# Designing a minibinder against a Desulfosarcina DUF4143 protein

An arginine stands out at this binding site, on a loop just past the end of an exposed β-strand and close to a patch of aromatic side chains. The target was a DUF4143 domain-containing protein from Desulfosarcina, possibly just one domain of it, and the binder was a 69-residue minibinder.

Target sequence: MHYSFSEDRGKHLENLVFRHIREKTEEIYFARNGWECDFTVFQAGRPATLVQVTQHLGRDNLDRELKGLTSGKQFIGNADGLLLVDTADRDLNIPGWIQLRTVKQWLLGWE

Starting binder: DHDYAIFIQPLPDGRLRVIIKPRKPVTREEARRLVVEYLEEEEGYTVKARPEYLPLPGFPGFFRFLVEV

The predicted pose of the binder on its target:
Amino acid sequence: MHYSFSEDRGKHLENLVFRHIREKTEEIYFARNGWECDFTVFQAGRPATLVQVTQHLGRDNLDRELKGLTSGKQFIGNADGLLLVDTADRDLNIPGWIQLRTVKQWLLGWE
Amino acid sequence: DHDYAIFIQPLPDGRLRVIIKPRKPVTREEARRLVVEYLEEEEGYTVKARPEYLPLPGFPGFFRFLVEV
Repeated sequence: MHYSFSEDRGKHLENLVFRHIREKTEEIYFARNGWECDFTVFQAGRPATLVQVTQHLGRDNLDRELKGLTSGKQFIGNADGLLLVDTADRDLNIPGWIQLRTVKQWLLGWE
Repeated sequence: DHDYAIFIQPLPDGRLRVIIKPRKPVTREEARRLVVEYLEEEEGYTVKARPEYLPLPGFPGFFRFLVEV
């Protein structure tokens, strides 16, 4: 069993998001081979949803966290982005096709 | 650079549901072959039977398969 504190916390947040989405749909997939978006949801009649999860979103990691979503959008075409965070800096430039939300409020249905 | 994107959903019964999007247009049979190659060569699975095609309406150029491993 391999533990690091930061990897362990990041894995727990991703698992929480996965479980919550799975309660609503079975069509959640793990992307492989070429980009680093955490999950992708495919639903008939809707764009694909590209989901990225990170503990903290700040100026130092914004481009990196957006890269997986942006690459997926370019490859898939018909997709929306969902960026779920524990915390985020204020005043970040998020492309309009990506919804930024905290995991807490997203799980509770607030916002 | 990658020739296709691939998406994997493990199922509770041990099968995999797999979506593949090749960069260039391919036939369903070529897409099926690419899925088997990827799963065996990159993920270490042994594919037990010819993957079953599952339609994925609304996503042209994407192919979905049910795979026994």

In the starting model, the binder's first strand paired with the target's backbone at F30 and R32, the arginine in question. Binder F7 lay among target Y29, A31, W35, T40, F42 and I76, while binder R17 and R64 formed salt bridges with target E27.

A script chose the substitutions, all in the binder, and each variant was built on and compared with the current lead, the best design up to that point. Every structure, gain, loss and tie here was a computational estimate, not a measurement.

## 1. Y4L and A5S

On the binder's first strand, Y4 made a backbone hydrogen bond to target N33, and A5 rested against target W35 and F75. With Y4L and A5S, the predicted association deteriorated, and the starting design remained the lead.

L4 kept the backbone bond, but S5 lost W35, and binder H2 came away from target N33 and G34. A hydroxyl may suit that aromatic surface less well than a methyl, though the two effects could not be separated.

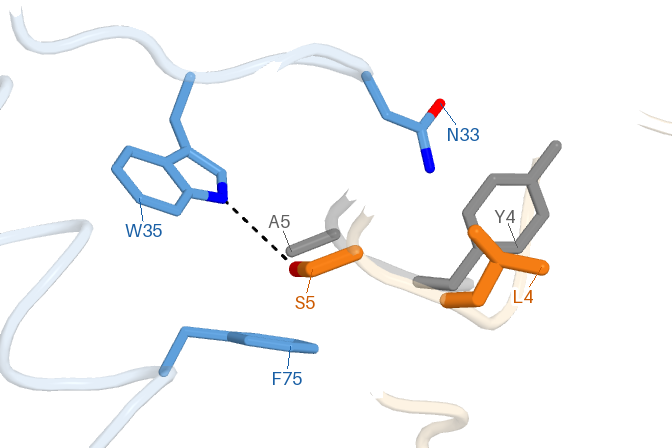
A5S and Y4L near target N33, W35 and F75, with old side chains in gray, new ones in orange and target residues in blue. Dashes in these pictures mark polar contacts in a single prediction; some don't hold up in repeat predictions, and the text doesn't count them.

## 2. R23V and E43Q

Binder R23, in a loop, lay against target F75, and E43, on the first helix, formed a salt bridge with target R32. Against the current lead, R23V with E43Q lost on predicted binding and was dropped.

V23 still reached F75, but Q43 had no lasting contact with the target. Removing the charge that complemented R32 was a plausible cause, although the valine may have contributed.

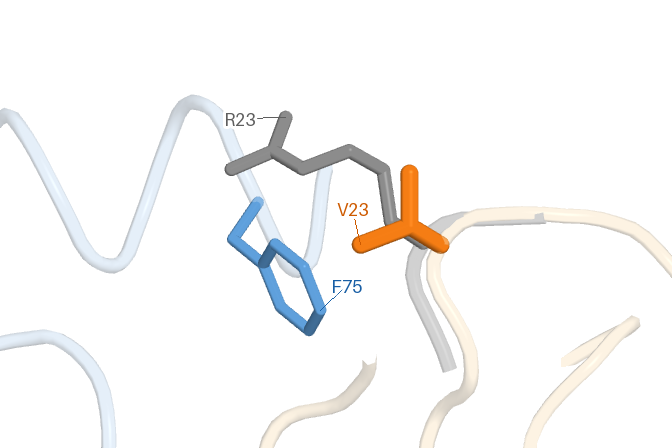
R23V beside target F75.

## 3. Y4W

Binder Y4 bonded to target N33 through its backbone. When Y4W was made alone, modelled binding stayed put, so the lead kept its tyrosine.

W4 preserved the bond, while binder I6 lost its packing on target R32 and binder Y38 its packing on N33. Another large aromatic seemed acceptable here.

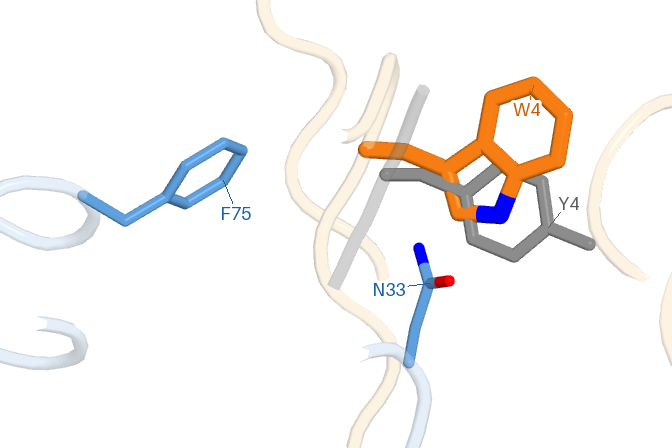
Y4W with target N33 and F75.

## 4. F62N and R64H

F62, in a binder loop, covered target F42 and I76, and R64, on the third strand, paired with target E27. A look at F62N with R64H showed greatly impaired binding in the prediction, and neither was kept.

N62 only grazed F42, and H64 traded the salt bridge for a hydrogen bond to target Y29. New bonds from binder H2 and Y38 to the target's N33 backbone apparently could not offset losing hydrophobic cover and a charge pair together.

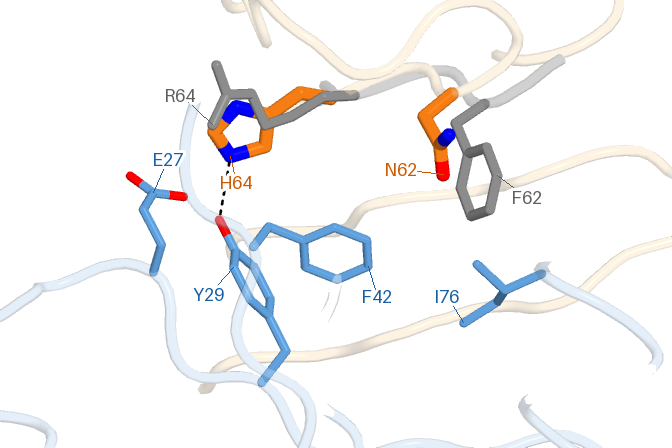
R64H and F62N with target E27, Y29, F42 and I76.

## 5. I8V

Binder I8, on the first strand, paired backbone to backbone with target F30 and leaned on R32. What happened to computed binding with I8V was that it held about level, leaving the lead unchanged.

V8 retained both interactions, although binder H2 lost its bond to target N33 and its contact with G34. Valine, also β-branched and nonpolar, probably did much the same job.

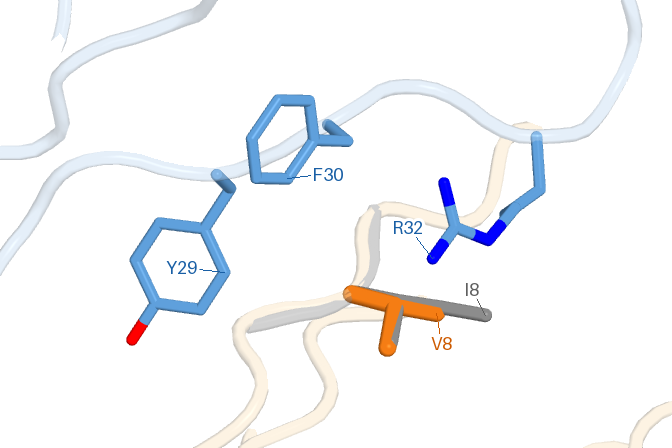
I8V with target Y29, F30 and R32.

## 6. P12D

P12, in a binder loop, only brushed target R22. Swapping in P12D left an about equally good predicted binder, and it was not adopted.

D12 found no steady partner, even with that arginine nearby. The position seemed too peripheral to matter much.

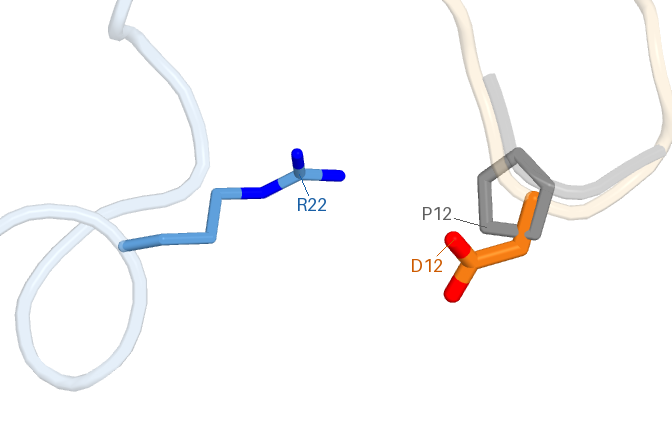
P12D near target R22.

## 7. H2N

Near the binder's N-terminus, H2 hydrogen-bonded to target N33 and touched both N33 and G34. With H2N, the predicted association improved, and this variant became the current lead.

N2 lay against N33 and bonded to its backbone. A compact amide may fit this loop better than an imidazole ring. The contacts did not fully explain the gain, since the G34 contact went, as did the salt bridge from binder R17 to target E27.

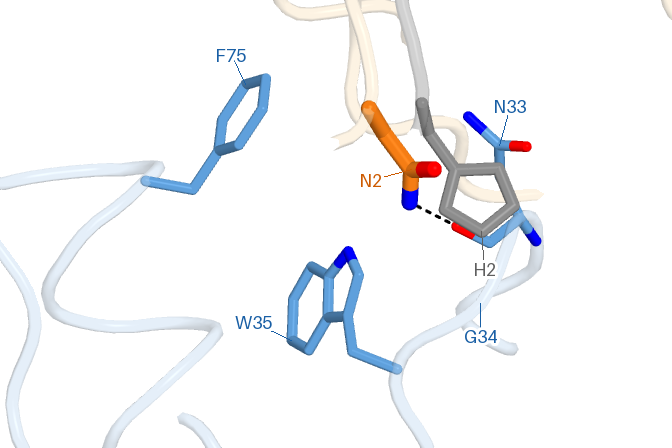
H2N with target N33, G34, W35 and F75.

## 8. I8K and R23E

Binder I8 paired with target F30 and packed against R32, while binder R23 rested on target F75. Against the current lead, I8K with R23E lost heavily on predicted binding and was discarded.

K8 kept the strand pairing but brought a positive charge close to R32. E23 had no stable contact, and binder N2 left target N33. Charge repulsion and the loss of F75 packing could both have hurt, despite the return of binder R17's salt bridge.

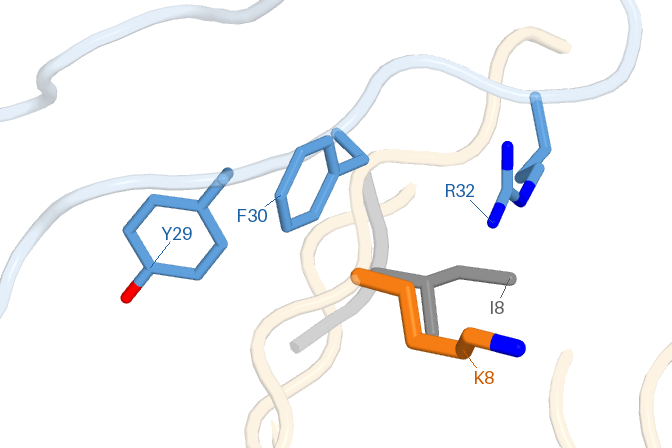
I8K with target Y29, F30 and R32.

## 9. I8R

Binder I8, the nonpolar neighbour of target R32, was next changed alone. When I8R was made, modelled binding went down, and isoleucine stayed.

R8 still bonded to the target's F30 backbone, but it too placed like charge beside R32. Binder P10 lost its contact with F30, and binder Y38 with R32. Taken with the valine and lysine variants, this suggested that position 8 should be nonpolar rather than positive.

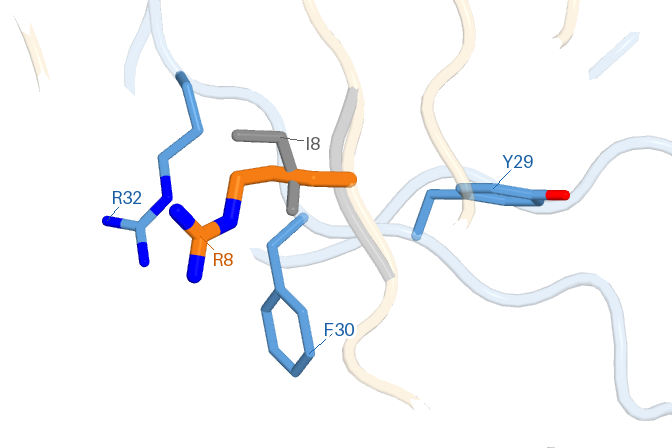
I8R with target Y29, F30 and R32.

## 10. Y4L and Y38W

Binder Y4 made its backbone bond to target N33, and Y38, on the first helix, lay over target R32 and N33. On examination, Y4L with Y38W impaired predicted binding, so the lead stood.

Both new residues preserved those contacts, but binder N2 no longer packed on N33, and binder Q9 lost a bond to the target's I28 backbone. Y4L had now appeared in two weaker variants, which cast suspicion on it without isolating it.

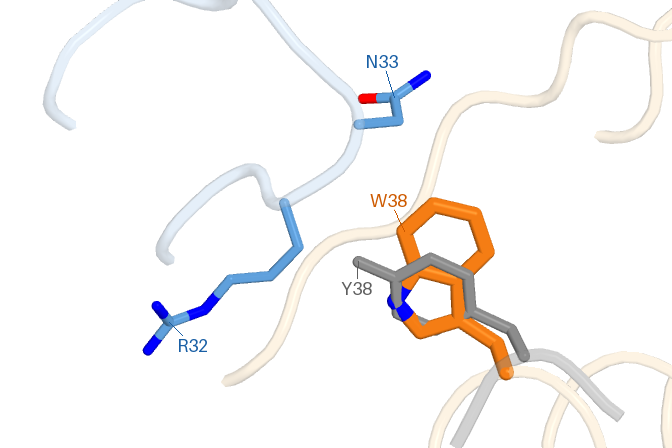
Y38W with target R32 and N33.

## 11. I19Y and Y38Q

I19, on the binder's second strand, sat against target Y29 and F42, and binder Y38 covered target R32 and N33. What happened to computed binding with I19Y and Y38Q was that it fell sharply, and both were rejected.

The complex could not be modelled reliably, so no new contacts could be read. Tyrosine may have crowded the target's rings, or glutamine may have covered the loop poorly.

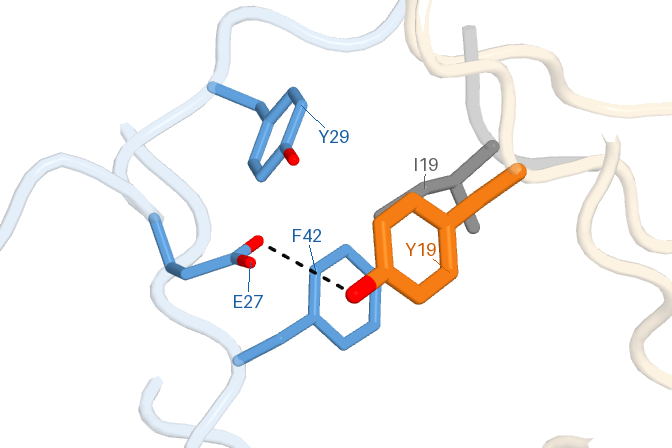
I19Y with target E27, Y29 and F42.

## 12. D3N and Q9I

D3, in the binder's N-terminal loop, just grazed target F75. Q9, on the first strand, bonded to the backbone of target E26 and I28 and touched Y29. Swapping in D3N and Q9I gave a stronger predicted binder, which became the current lead with H2N retained.

N3 remained marginal, whereas I9 packed against target F18, Y29 and F30. Binder R17 now bonded to the E26 backbone and Y29 and regained its salt bridge to E27, while binder R64 lost a bond to Y29. Isoleucine plausibly suited the aromatic cluster, with R17 taking over the polar work, but neither substitution was tested alone.

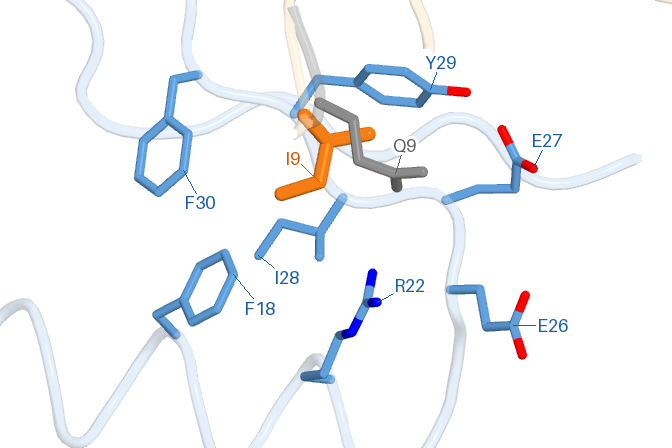
Q9I with target F18, R22, E26, E27, I28, Y29 and F30.

## 13. N2D and I9L

Binder N2 held the backbone of target N33, and binder I9 sat among target F18, Y29 and F30. With N2D and I9L, the predicted association deteriorated greatly, and the pair was dropped.

D2 left N33 and only skimmed target F75, while L9 reached Y29 alone. Aspartate lacks asparagine's side-chain hydrogen-bond donor, and leucine branches farther from the backbone. Either difference could have mattered.

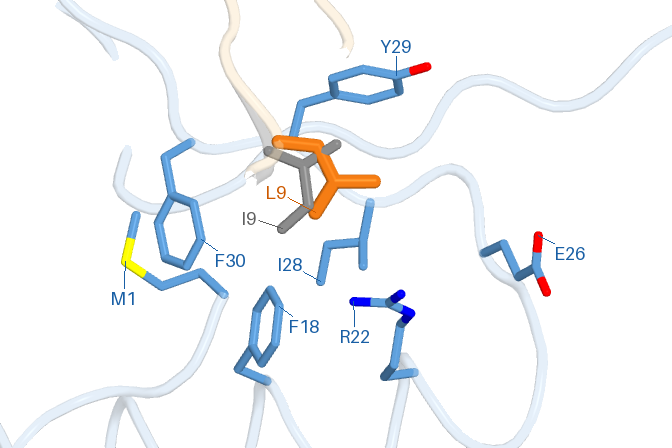
I9L with target M1, F18, R22, E26, I28, Y29 and F30.

## 14. Y4F and R23Y

Binder Y4 bonded through its backbone to target N33, and binder R23 lay on target F75. Against the current lead, Y4F with R23Y lost by a wide predicted margin and was set aside.

Both contacts survived, but binder N2 detached from N33 and binder F59 from target Q43. The substituted residues' own contacts did not explain so large a drop.

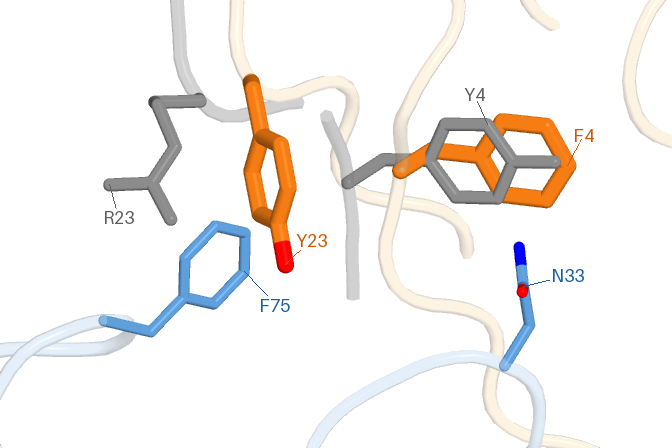
Y4F and R23Y with target N33 and F75.

## 15. R23M and R64N

These two binder arginines met target F75 and E27, respectively. When R23M and R64N were made, modelled binding went far down, so both arginines stayed.

M23 still lay on F75, but N64 lost the salt bridge and hardly reached target Y29. Binder N2 also left target N33, and binder I8 stopped packing on R32. As in variant 4, a large drop accompanied loss of the R64 charge pair, again alongside a second substitution.

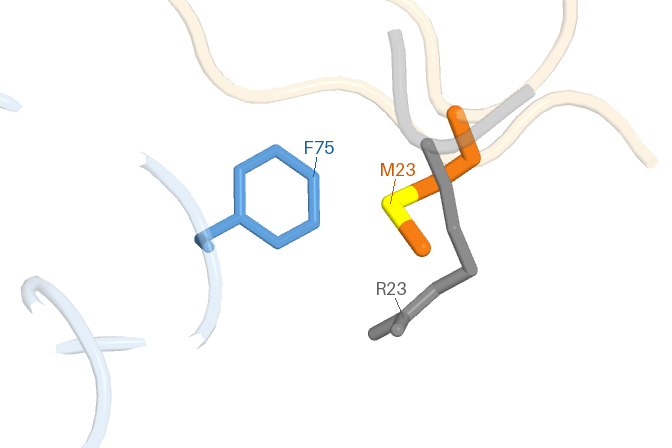
R23M beside target F75.

## 16. I6Y

Binder I6, on the first strand, both paired with the backbone of target R32 and packed against that residue. A look at I6Y showed severely impaired binding in the prediction, and the lead was unchanged.

Y6 kept the pairing and added a backbone bond to target N33, but lost the packing on R32. Binder N2 and Y4 lost their bonds to N33, and binder Y38 its contact there. The ring probably could not reproduce isoleucine's fit against this loop.

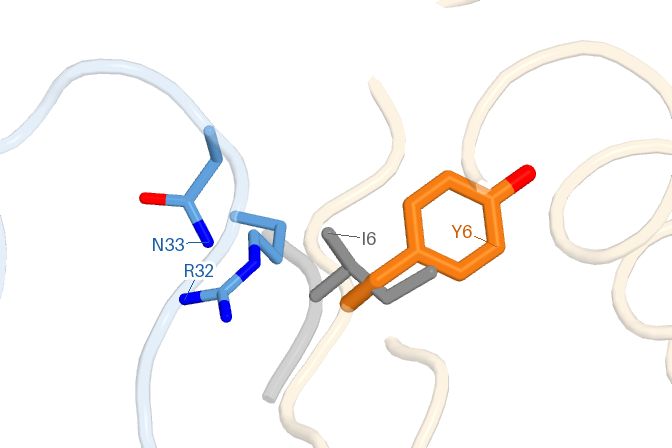
I6Y with target R32 and N33.

## 17. Y4N

Binder Y4's link to target N33 again ran through the backbone. What happened to computed binding with Y4N was that it went down, so tyrosine was retained.

N4 kept that bond, yet binder N2 came off N33 and binder F59 off target Q43. Since tryptophan had been tolerated, a large ring may help position the N-terminus, although the phenylalanine variant left open whether any ring would do.

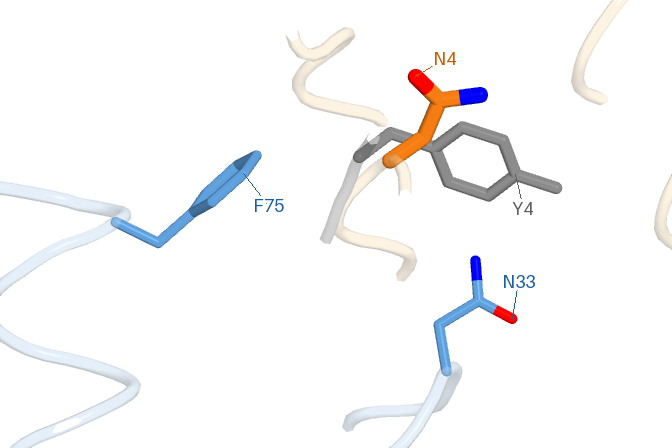
Y4N with target N33 and F75.

## 18. I6S and K21W

Binder I6 paired with and packed on target R32, and K21, on the second strand, lay against target F75. Swapping in I6S and K21W left a much weaker predicted binder, which was not kept.

W21 still met F75, and S6 made backbone bonds to R32 and N33 but lost the packing. Binder Y38 left both residues, and binder N2 lost its bond to N33. As with I6Y, an extra backbone bond seemed a poor trade for isoleucine's fit, though K21W may have shared the cost.

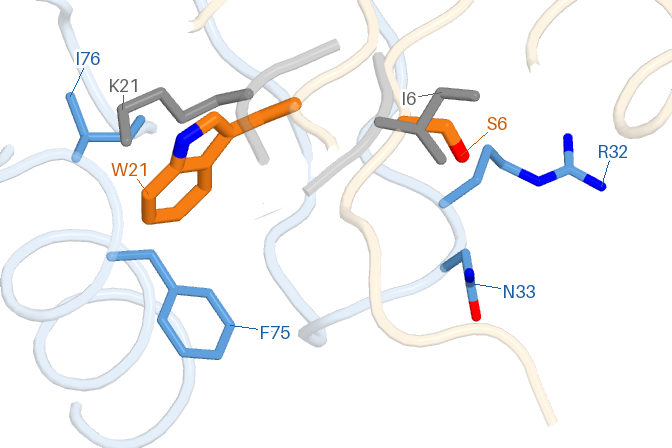
I6S and K21W with target R32, N33, F75 and I76.

## The resulting design

The best design overall was variant 12, carrying H2N, D3N and Q9I. Its predicted binding was far better than that of the start, and its interface was modelled with confidence.

Final binder: DNNYAIFIIPLPDGRLRVIIKPRKPVTREEARRLVVEYLEEEEGYTVKARPEYLPLPGFPGFFRFLVEV

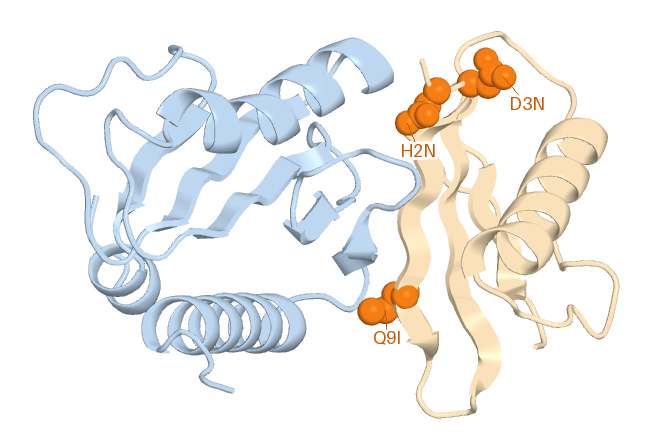
The whole final complex, with the target in pale blue, the binder in pale orange and the side chains that differ from the start as orange spheres.

## What this target wants from a binder

The predictions favored a binder strand paired with the target's backbone at F30 and R32, with β-branched, nonpolar side chains along it. That meant isoleucine at 6, isoleucine or valine at 8 and, on evidence from paired substitutions, isoleucine at 9 against target F18, Y29 and F30. At the target's N33 loop, they favored asparagine at binder position 2 and tyrosine or tryptophan at 4.

The best model also covered the target's hydrophobic patch with binder A5, F7, I19, F59 and F62, and laid binder K21 and R23 on target F75. Binder Y38 and E43 met target R32, and binder R17 and R64 answered target E27. Support for these was less direct, because F7, R17 and F59 were never varied and the others changed only in pairs.

The predictions most clearly disfavored positive charge at binder position 8, tyrosine at 6 and asparagine at 4. Every variant that replaced binder R23 or R64 also fared worse. Intact backbone bonds did not rescue predicted binding when the side chains around them fitted poorly.